Side chains at the interface of a minibinder and a DUF2620 protein

The target is a bacterial DUF2620 domain-containing protein, possibly a single domain of it. Its binding site combines a largely nonpolar helical surface with neighboring loops.

Target sequence: MRIVIGGQIDKDGIASIVKAQLKDRAEVTIEGDLNAVMAMKAGKYDYYIGACNTGGGGALAMALAILGRSKCATISMPGQIKSDAEIEQEVQAGKVAFGFTAQHKEAVLPILLNAFVTKEEERV

The starting binder has 64 residues and two helices: SREELEQILKNFLKTAAEEIEEFKKEMERRGMGKEGERYLAMFIEELARPGKELIKFIIRELNQ

No laboratory test lies behind these structures or effects on binding, which all come from a structure prediction model. The variants form a ranked series in which each trial alters the best design so far and is compared with it. Swaps are always in the binder, and target residues are labelled as such.

Q: Trial 1 makes E19Y+E53Y. In helix 1, binder E19 lies against target L64 and forms a salt bridge with target R69, while binder E53 in helix 2 grazes target L34. What do tyrosines do here?

A: Predicted binding is weaker, and the starting design stays. The variant cannot be placed reliably on the target. Losing the charge pair is a plausible cause, though the swaps are not tested separately.

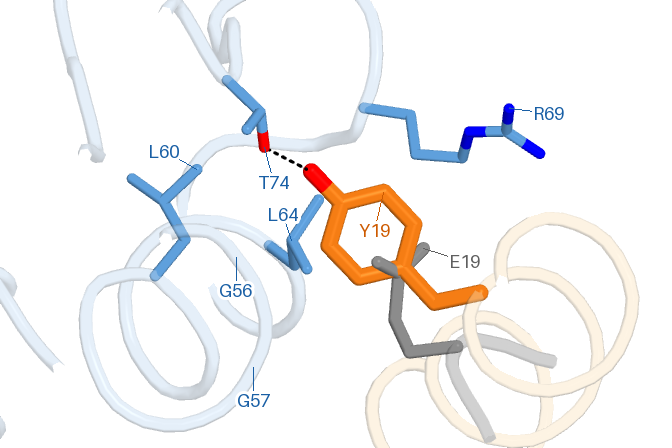
E19Y near target G57, L64 and R69, with the old side chain gray, the new one orange and target residues blue. Dashes in these pictures mark polar contacts in a single prediction; the discussion ignores those that don't recur across predictions.

Q: Trial 2 makes I8L+E26D in helix 1, where binder I8 touches target I66 and binder E26 touches target M77. Do such conservative swaps matter?

A: Predicted binding is stronger, and both are carried forward. Binder L8 still meets target I66, D26 only skims target M77 and Q80, and binder N11 loses its contact and hydrogen bond with target A65. These contacts do not explain the gain.

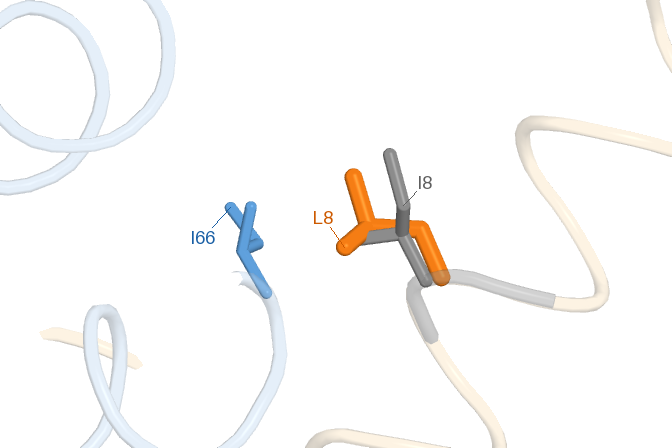
I8L beside target I66.

Q: Trial 3 makes T15V+F43L. Binder T15 in helix 1 rests on target L64, and binder F43 in helix 2 covers target T54 and G57. How does the pair fare?

A: It gives stronger predicted binding and is kept. Binder V15 touches target A61, L64 and A65, while L43 retains the phenylalanine's partners. Trading a hydroxyl for a methyl group probably suits the nonpolar patch, but either swap could be responsible.

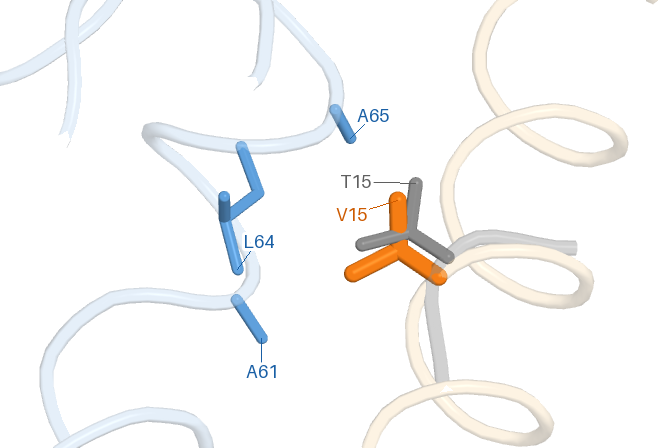
T15V with target A61, L64 and A65.

Q: Trial 4 makes L8Y+V15I. Binder L8 meets target I66, and V15 sits against target A61, L64 and A65. What follows when both grow?

A: Predicted binding weakens, so neither is kept. Binder Y8 additionally reaches target M38 and K41, while I15 exchanges target A61 for R69. The added bulk may fit less neatly against the target helix despite its wider reach.

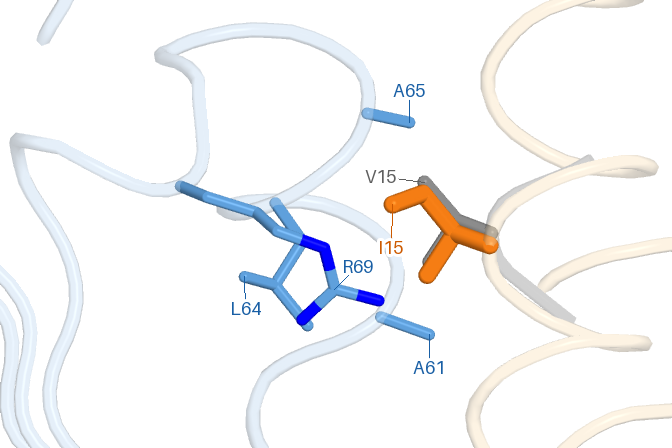
V15I with target A61, L64, A65 and R69.

Q: Trial 5 makes Y39V+F57M in helix 2. Binder Y39 leans on target P78, and F57 on target L34 and M38. What is the effect of replacing both rings?

A: Predicted binding is much weaker, and the pair is dropped. Binder V39 still touches target P78, but M57 retains only target L34. Broad aromatic rings may cover these surfaces better, although the loss cannot be divided between the swaps.

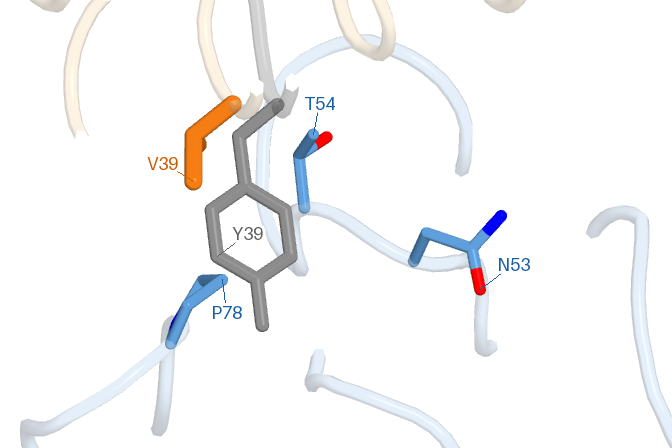
Y39V near target N53, T54 and P78.

Q: Trial 6 makes F57I alone, at the binder position touching target L34 and M38. How does isoleucine compare?

A: It weakens predicted binding, so F57 remains. Binder I57 contacts target L34 but misses M38. Both side chains are hydrophobic, which suggests that the ring's reach or flat shape matters.

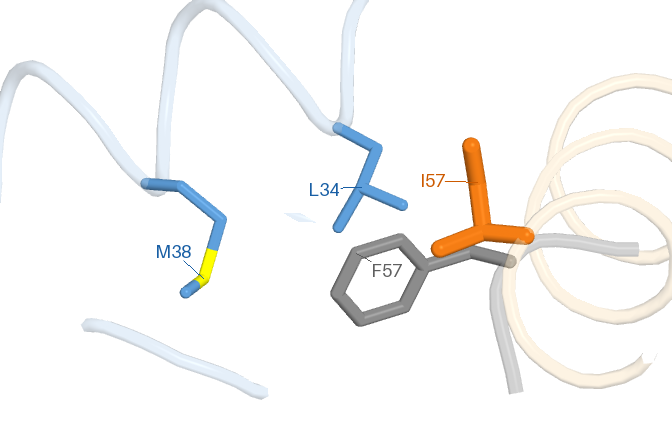
F57I beside target L34 and M38.

Q: Trial 7 makes L47Y in helix 2, where binder L47 only brushes target G57 and A61. What does a larger residue do?

A: The result is weaker predicted binding, and leucine stays. Binder Y47 settles against both target residues, but binder V15 loses target A61 and A65, and binder E19 loses target G57. The ring may make its own contacts by nudging helix 1 away.

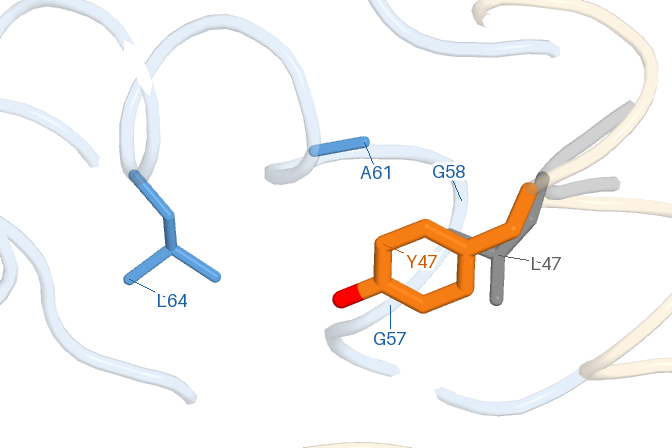
L47Y with target G57, G58, A61 and L64.

Q: Trial 8 makes L47R+L54R in helix 2. Binder L47 lightly touches target G57 and A61, and L54 rests on target L34. How do arginines fare?

A: Predicted binding becomes much weaker, and both are discarded. No dependable arrangement of the complex emerges. A likely reason is the cost of burying long, charged side chains against a mostly nonpolar surface.

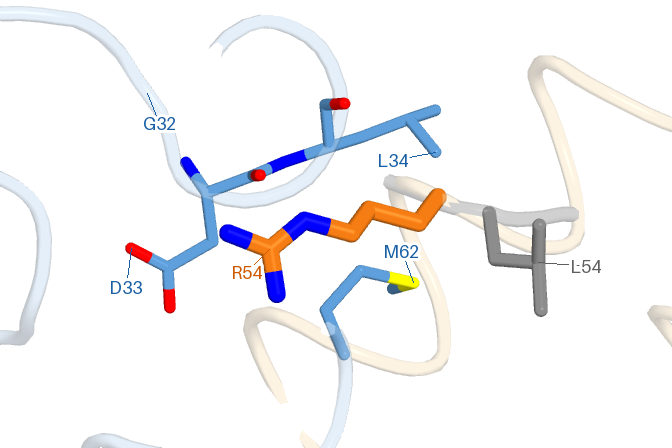
L54R, overlaid on the earlier design's pose, near target D33, L34 and M62.

Q: Trial 9 makes F12L+D26L in helix 1. Binder F12 covers target A61, M62 and A65, while D26 skims target M77 and Q80. What happens with leucine at each?

A: Much weaker predicted binding rules out the pair. Binder L12 keeps the same partners and L26 lies against target M77, but binder R30 loses its hydrogen bond to the target P78 backbone. Leucine may fill the space at position 12 less fully, or the other swap may disturb the fit at the loop.

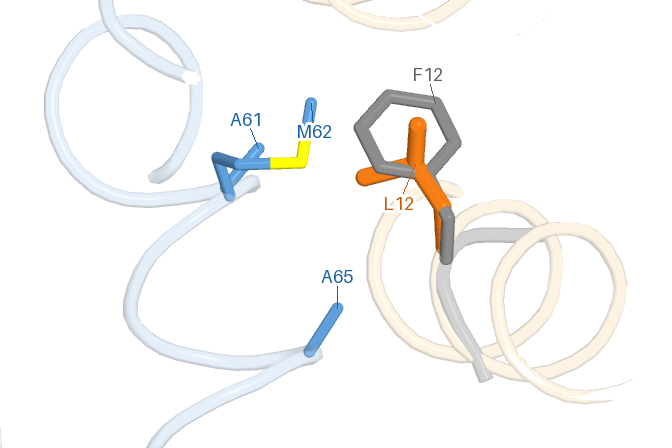
F12L with target A61, M62 and A65.

Q: Trial 10 makes R30L near the end of helix 1. Binder R30 hydrogen-bonds to the backbone of target P78. What comes of a nonpolar replacement?

A: Predicted binding strengthens, and R30L joins the best design so far. Binder L30 contacts target M77, G79 and Q80. Nearby, binder R29 gains a hydrogen bond to target Q80, binder M32 reaches target P78, and binder F23 shifts from target M77 to P78. Closer packing around this loop appears to outweigh the lost bond.

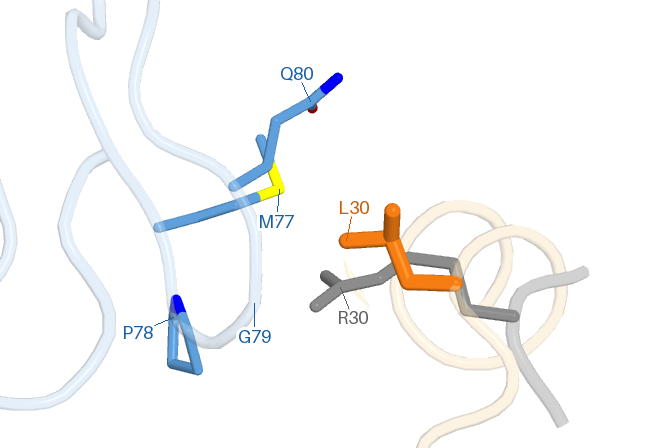
R30L beside target M77, P78, G79 and Q80.

Q: Trial 11 makes L30H+E46Y. Binder L30 touches target M77, G79 and Q80. In helix 2, binder E46 lies against target Q8, C52 and N53 and hydrogen-bonds with target Q8, N53 and T54. How does the design respond?

A: Its predicted binding is much weaker, and neither swap is retained. The binder's position is too uncertain to read contacts. Tyrosine probably cannot reproduce the glutamate's hydrogen bonds, though histidine may also spoil packing at the loop.

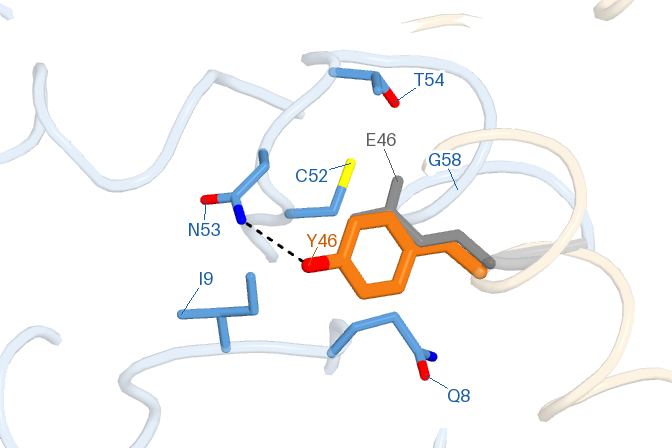
E46Y among target Q8, C52, N53 and T54.

Q: Trial 12 makes F57I, now with L30 in the binder. Binder F57 again rests on target L34 and M38. What happens in this setting?

A: Once more predicted binding is weaker, and F57 stays. Binder I57 reaches only target L34, and binder F12 loses target A65. Agreement across two backgrounds supports a preference for the ring.

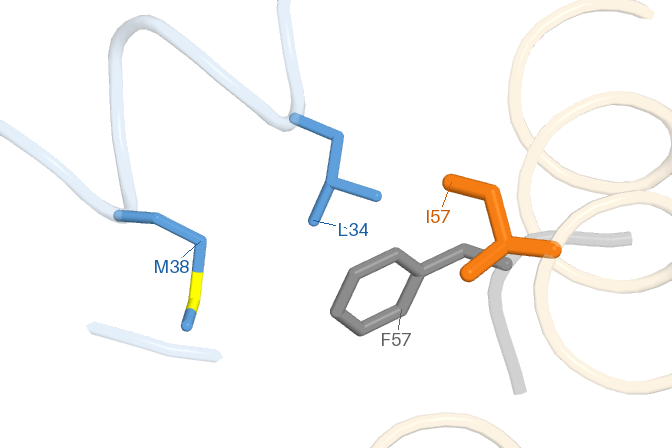
F57I with target L34 and M38.

Q: Trial 13 makes P50L within helix 2, where binder P50 has only glancing contact with target Q8 and M62. What does leucine change?

A: Stronger predicted binding carries the swap forward. Binder L50 meets target D33 and M62, and binder E46 gains target G58 while giving up some contact with target Q8 and N53. The benefit could come from new packing or from removing proline, which lacks the backbone hydrogen needed for regular helical bonding.

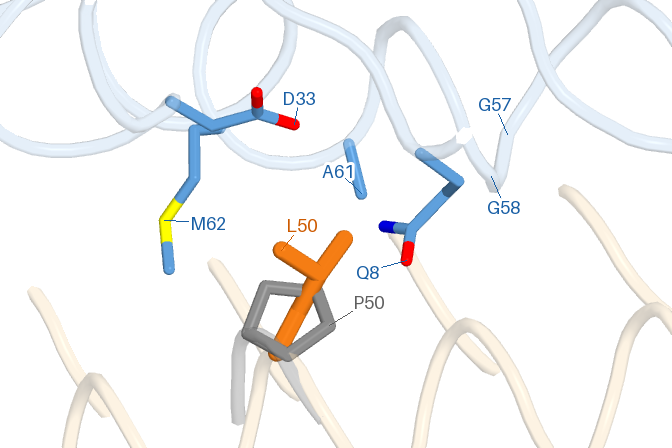
P50L near target Q8, D33 and M62.

Q: Trial 14 makes D26F+F57M. Binder D26 now touches target M77, and F57 touches target L34. What results from adding one ring and removing another?

A: Predicted binding is much weaker, so both are set aside. Binder F26 contacts target M77 and Q80, and M57 keeps target L34. However, binder L30 loses target M77 and Q80, and binder R29 loses its bond to target Q80. The new ring may displace its neighbors, while removing F57 probably adds a cost.

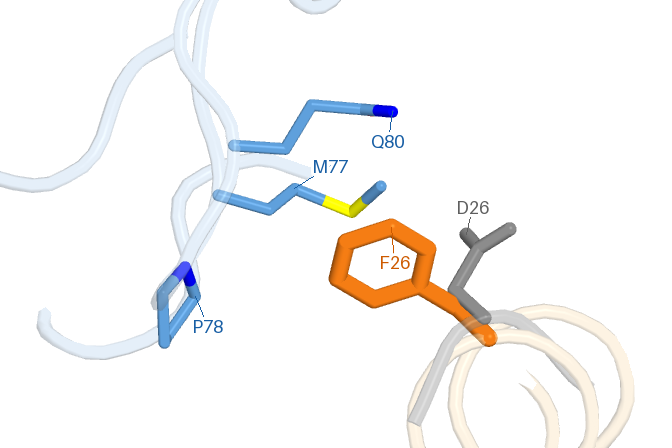
D26F beside target M77, P78 and Q80.

Q: Trial 15 makes L43V, where binder L43 spans target T54 and G57. How much difference does one carbon make?

A: A large one, as predicted binding is much weaker, and L43 remains. Binder V43 misses target G57, and hydrogen bonds disappear from binder E19 to the target G57 backbone and from binder E46 to target T54. Valine is shorter and less suited to helices, so it may unsettle the surrounding interface.

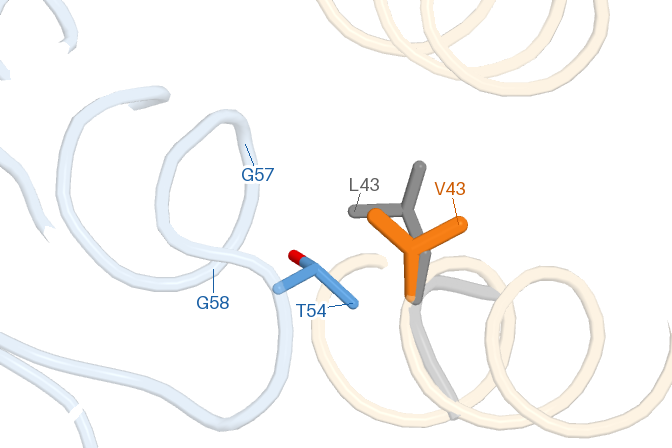
L43V with target T54, G57 and G58.

Q: Trial 16 makes Y39S. Binder Y39 lies across target T54 and P78. How does a small polar residue compare?

A: Serine gives weaker predicted binding and is not adopted. It hardly reaches either partner, and hydrogen bonds are lost between binder R29 and target Q80 and between binder E46 and target T54. Tyrosine's bulk likely steadies the binder against both loops.

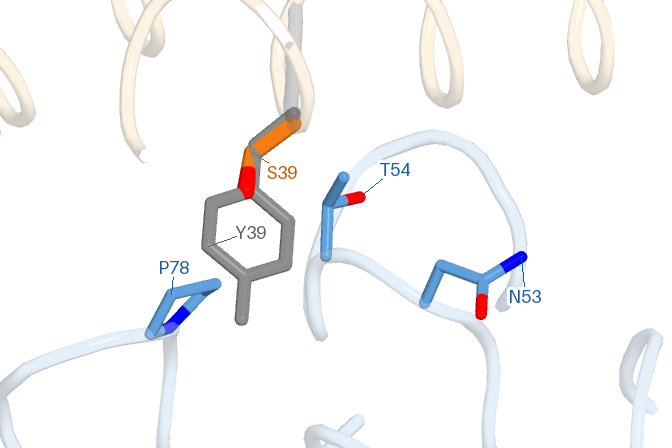
Y39S near target N53, T54 and P78.

Q: Trial 17 makes L50A, where binder L50 contacts target D33 and M62. What happens with just a methyl group?

A: Predicted binding is about the same, and the best design so far keeps L50. Binder A50 only grazes target Q8 and M62, while binder E46 regains a backbone hydrogen bond with target Q8. This suggests that the gain in trial 13 owes more to removing proline than to leucine's contacts.

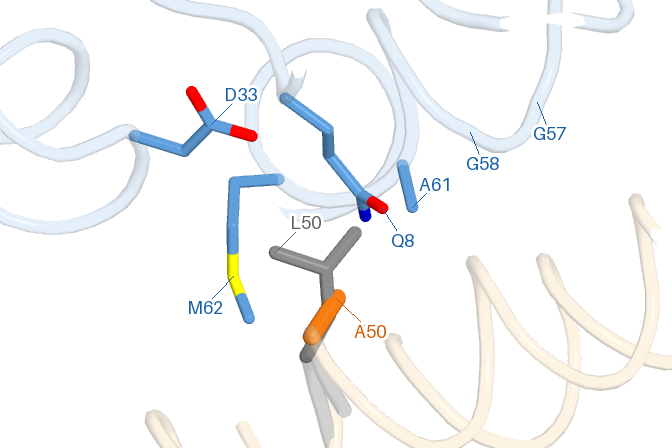
L50A near target Q8, D33 and M62.

Q: Trial 18 makes R49Q+L50M in helix 2. Binder R49 brushes target Q8, and L50 sits against target D33 and M62. How do these adjacent swaps fare?

A: They weaken predicted binding and are left out. Binder Q49 has no consistent partner, whereas M50 touches target D33, G58, A61 and M62. Methionine's wider contact does not explain the result, though its flexibility or the loss of arginine's charge might.

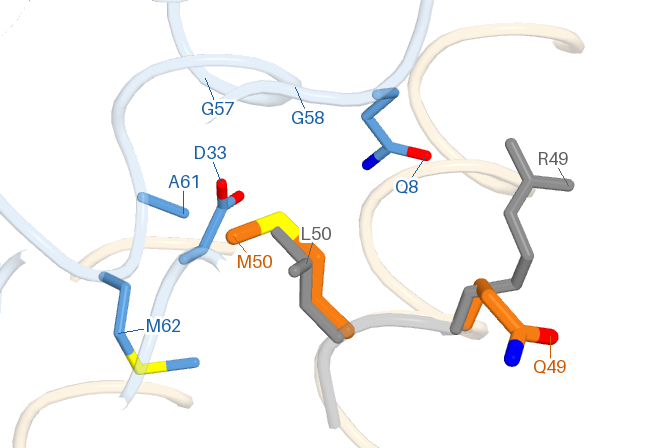
R49Q+L50M with target Q8, D33, G58, A61 and M62.

Q: Trial 19 makes L54K+F57Y. Binder L54 touches target L34 and M62, and F57 also meets target L34. What is the effect of more polar side chains?

A: Predicted binding turns much weaker, and neither swap is kept. The model finds no reliable placement for the binder. As with arginine in trial 8, a charge at position 54 probably clashes with this nonpolar patch, though neither trial isolates it.

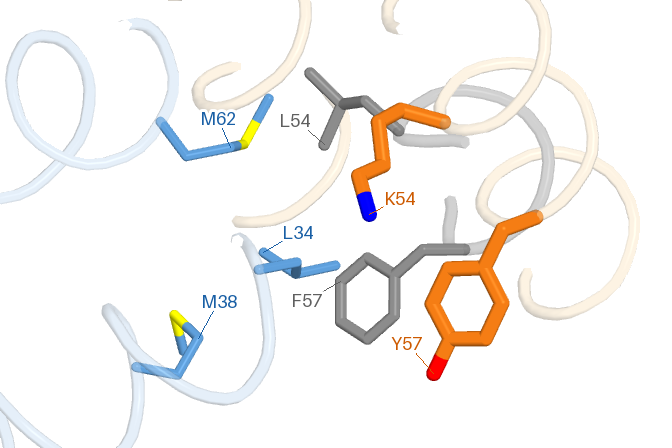
L54K+F57Y with target L34, M38 and M62.

The best design overall is the one from trial 13. It carries I8L+T15V+E26D+R30L+F43L+P50L, with a confidently modelled interface and much stronger predicted binding than the start.

Its sequence is: SREELEQLLKNFLKVAAEEIEEFKKDMERLGMGKEGERYLAMLIEELARLGKELIKFIIRELNQ

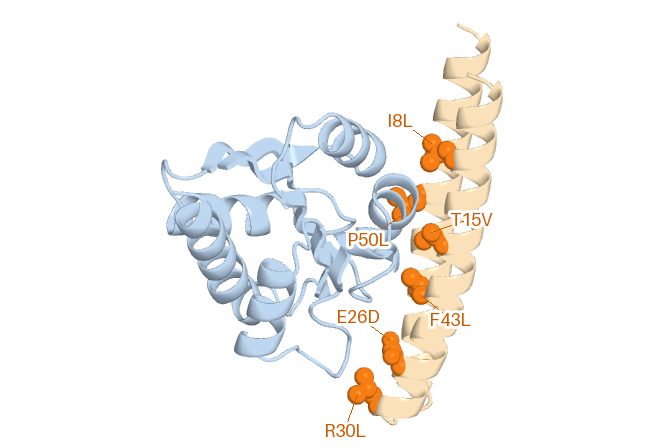
The whole final complex, with the target pale blue, the binder pale orange and side chains that differ from the start as orange spheres.

Against the target's helices, the predictions favor nonpolar side chains of well-matched size. Binder L8, F12 and V15 cover the target patch from A61 to I66, although their evidence comes from paired swaps. Binder L43 reaches target T54 and G57 where valine falls short, and binder L54 and F57 cover target L34, with phenylalanine preferred at 57. Against the target loop from M77 to Q80, the predictions favor leucine at binder position 30 and tyrosine at 39, with the small D26 alongside.

The favored design also keeps its polar anchors: binder E46 hydrogen-bonds to target N53 and T54, and binder E18 and E19 pair with target R69. At binder position 50, leucine and alanine serve about equally. The predictions argue against proline there, tyrosine at 47, valine at 43, serine at 39 and isoleucine at 57. Paired swaps also caution against positive charge at binder positions 47 and 54, bulky nonpolar residues at 26, and tyrosine in place of E19 or E46.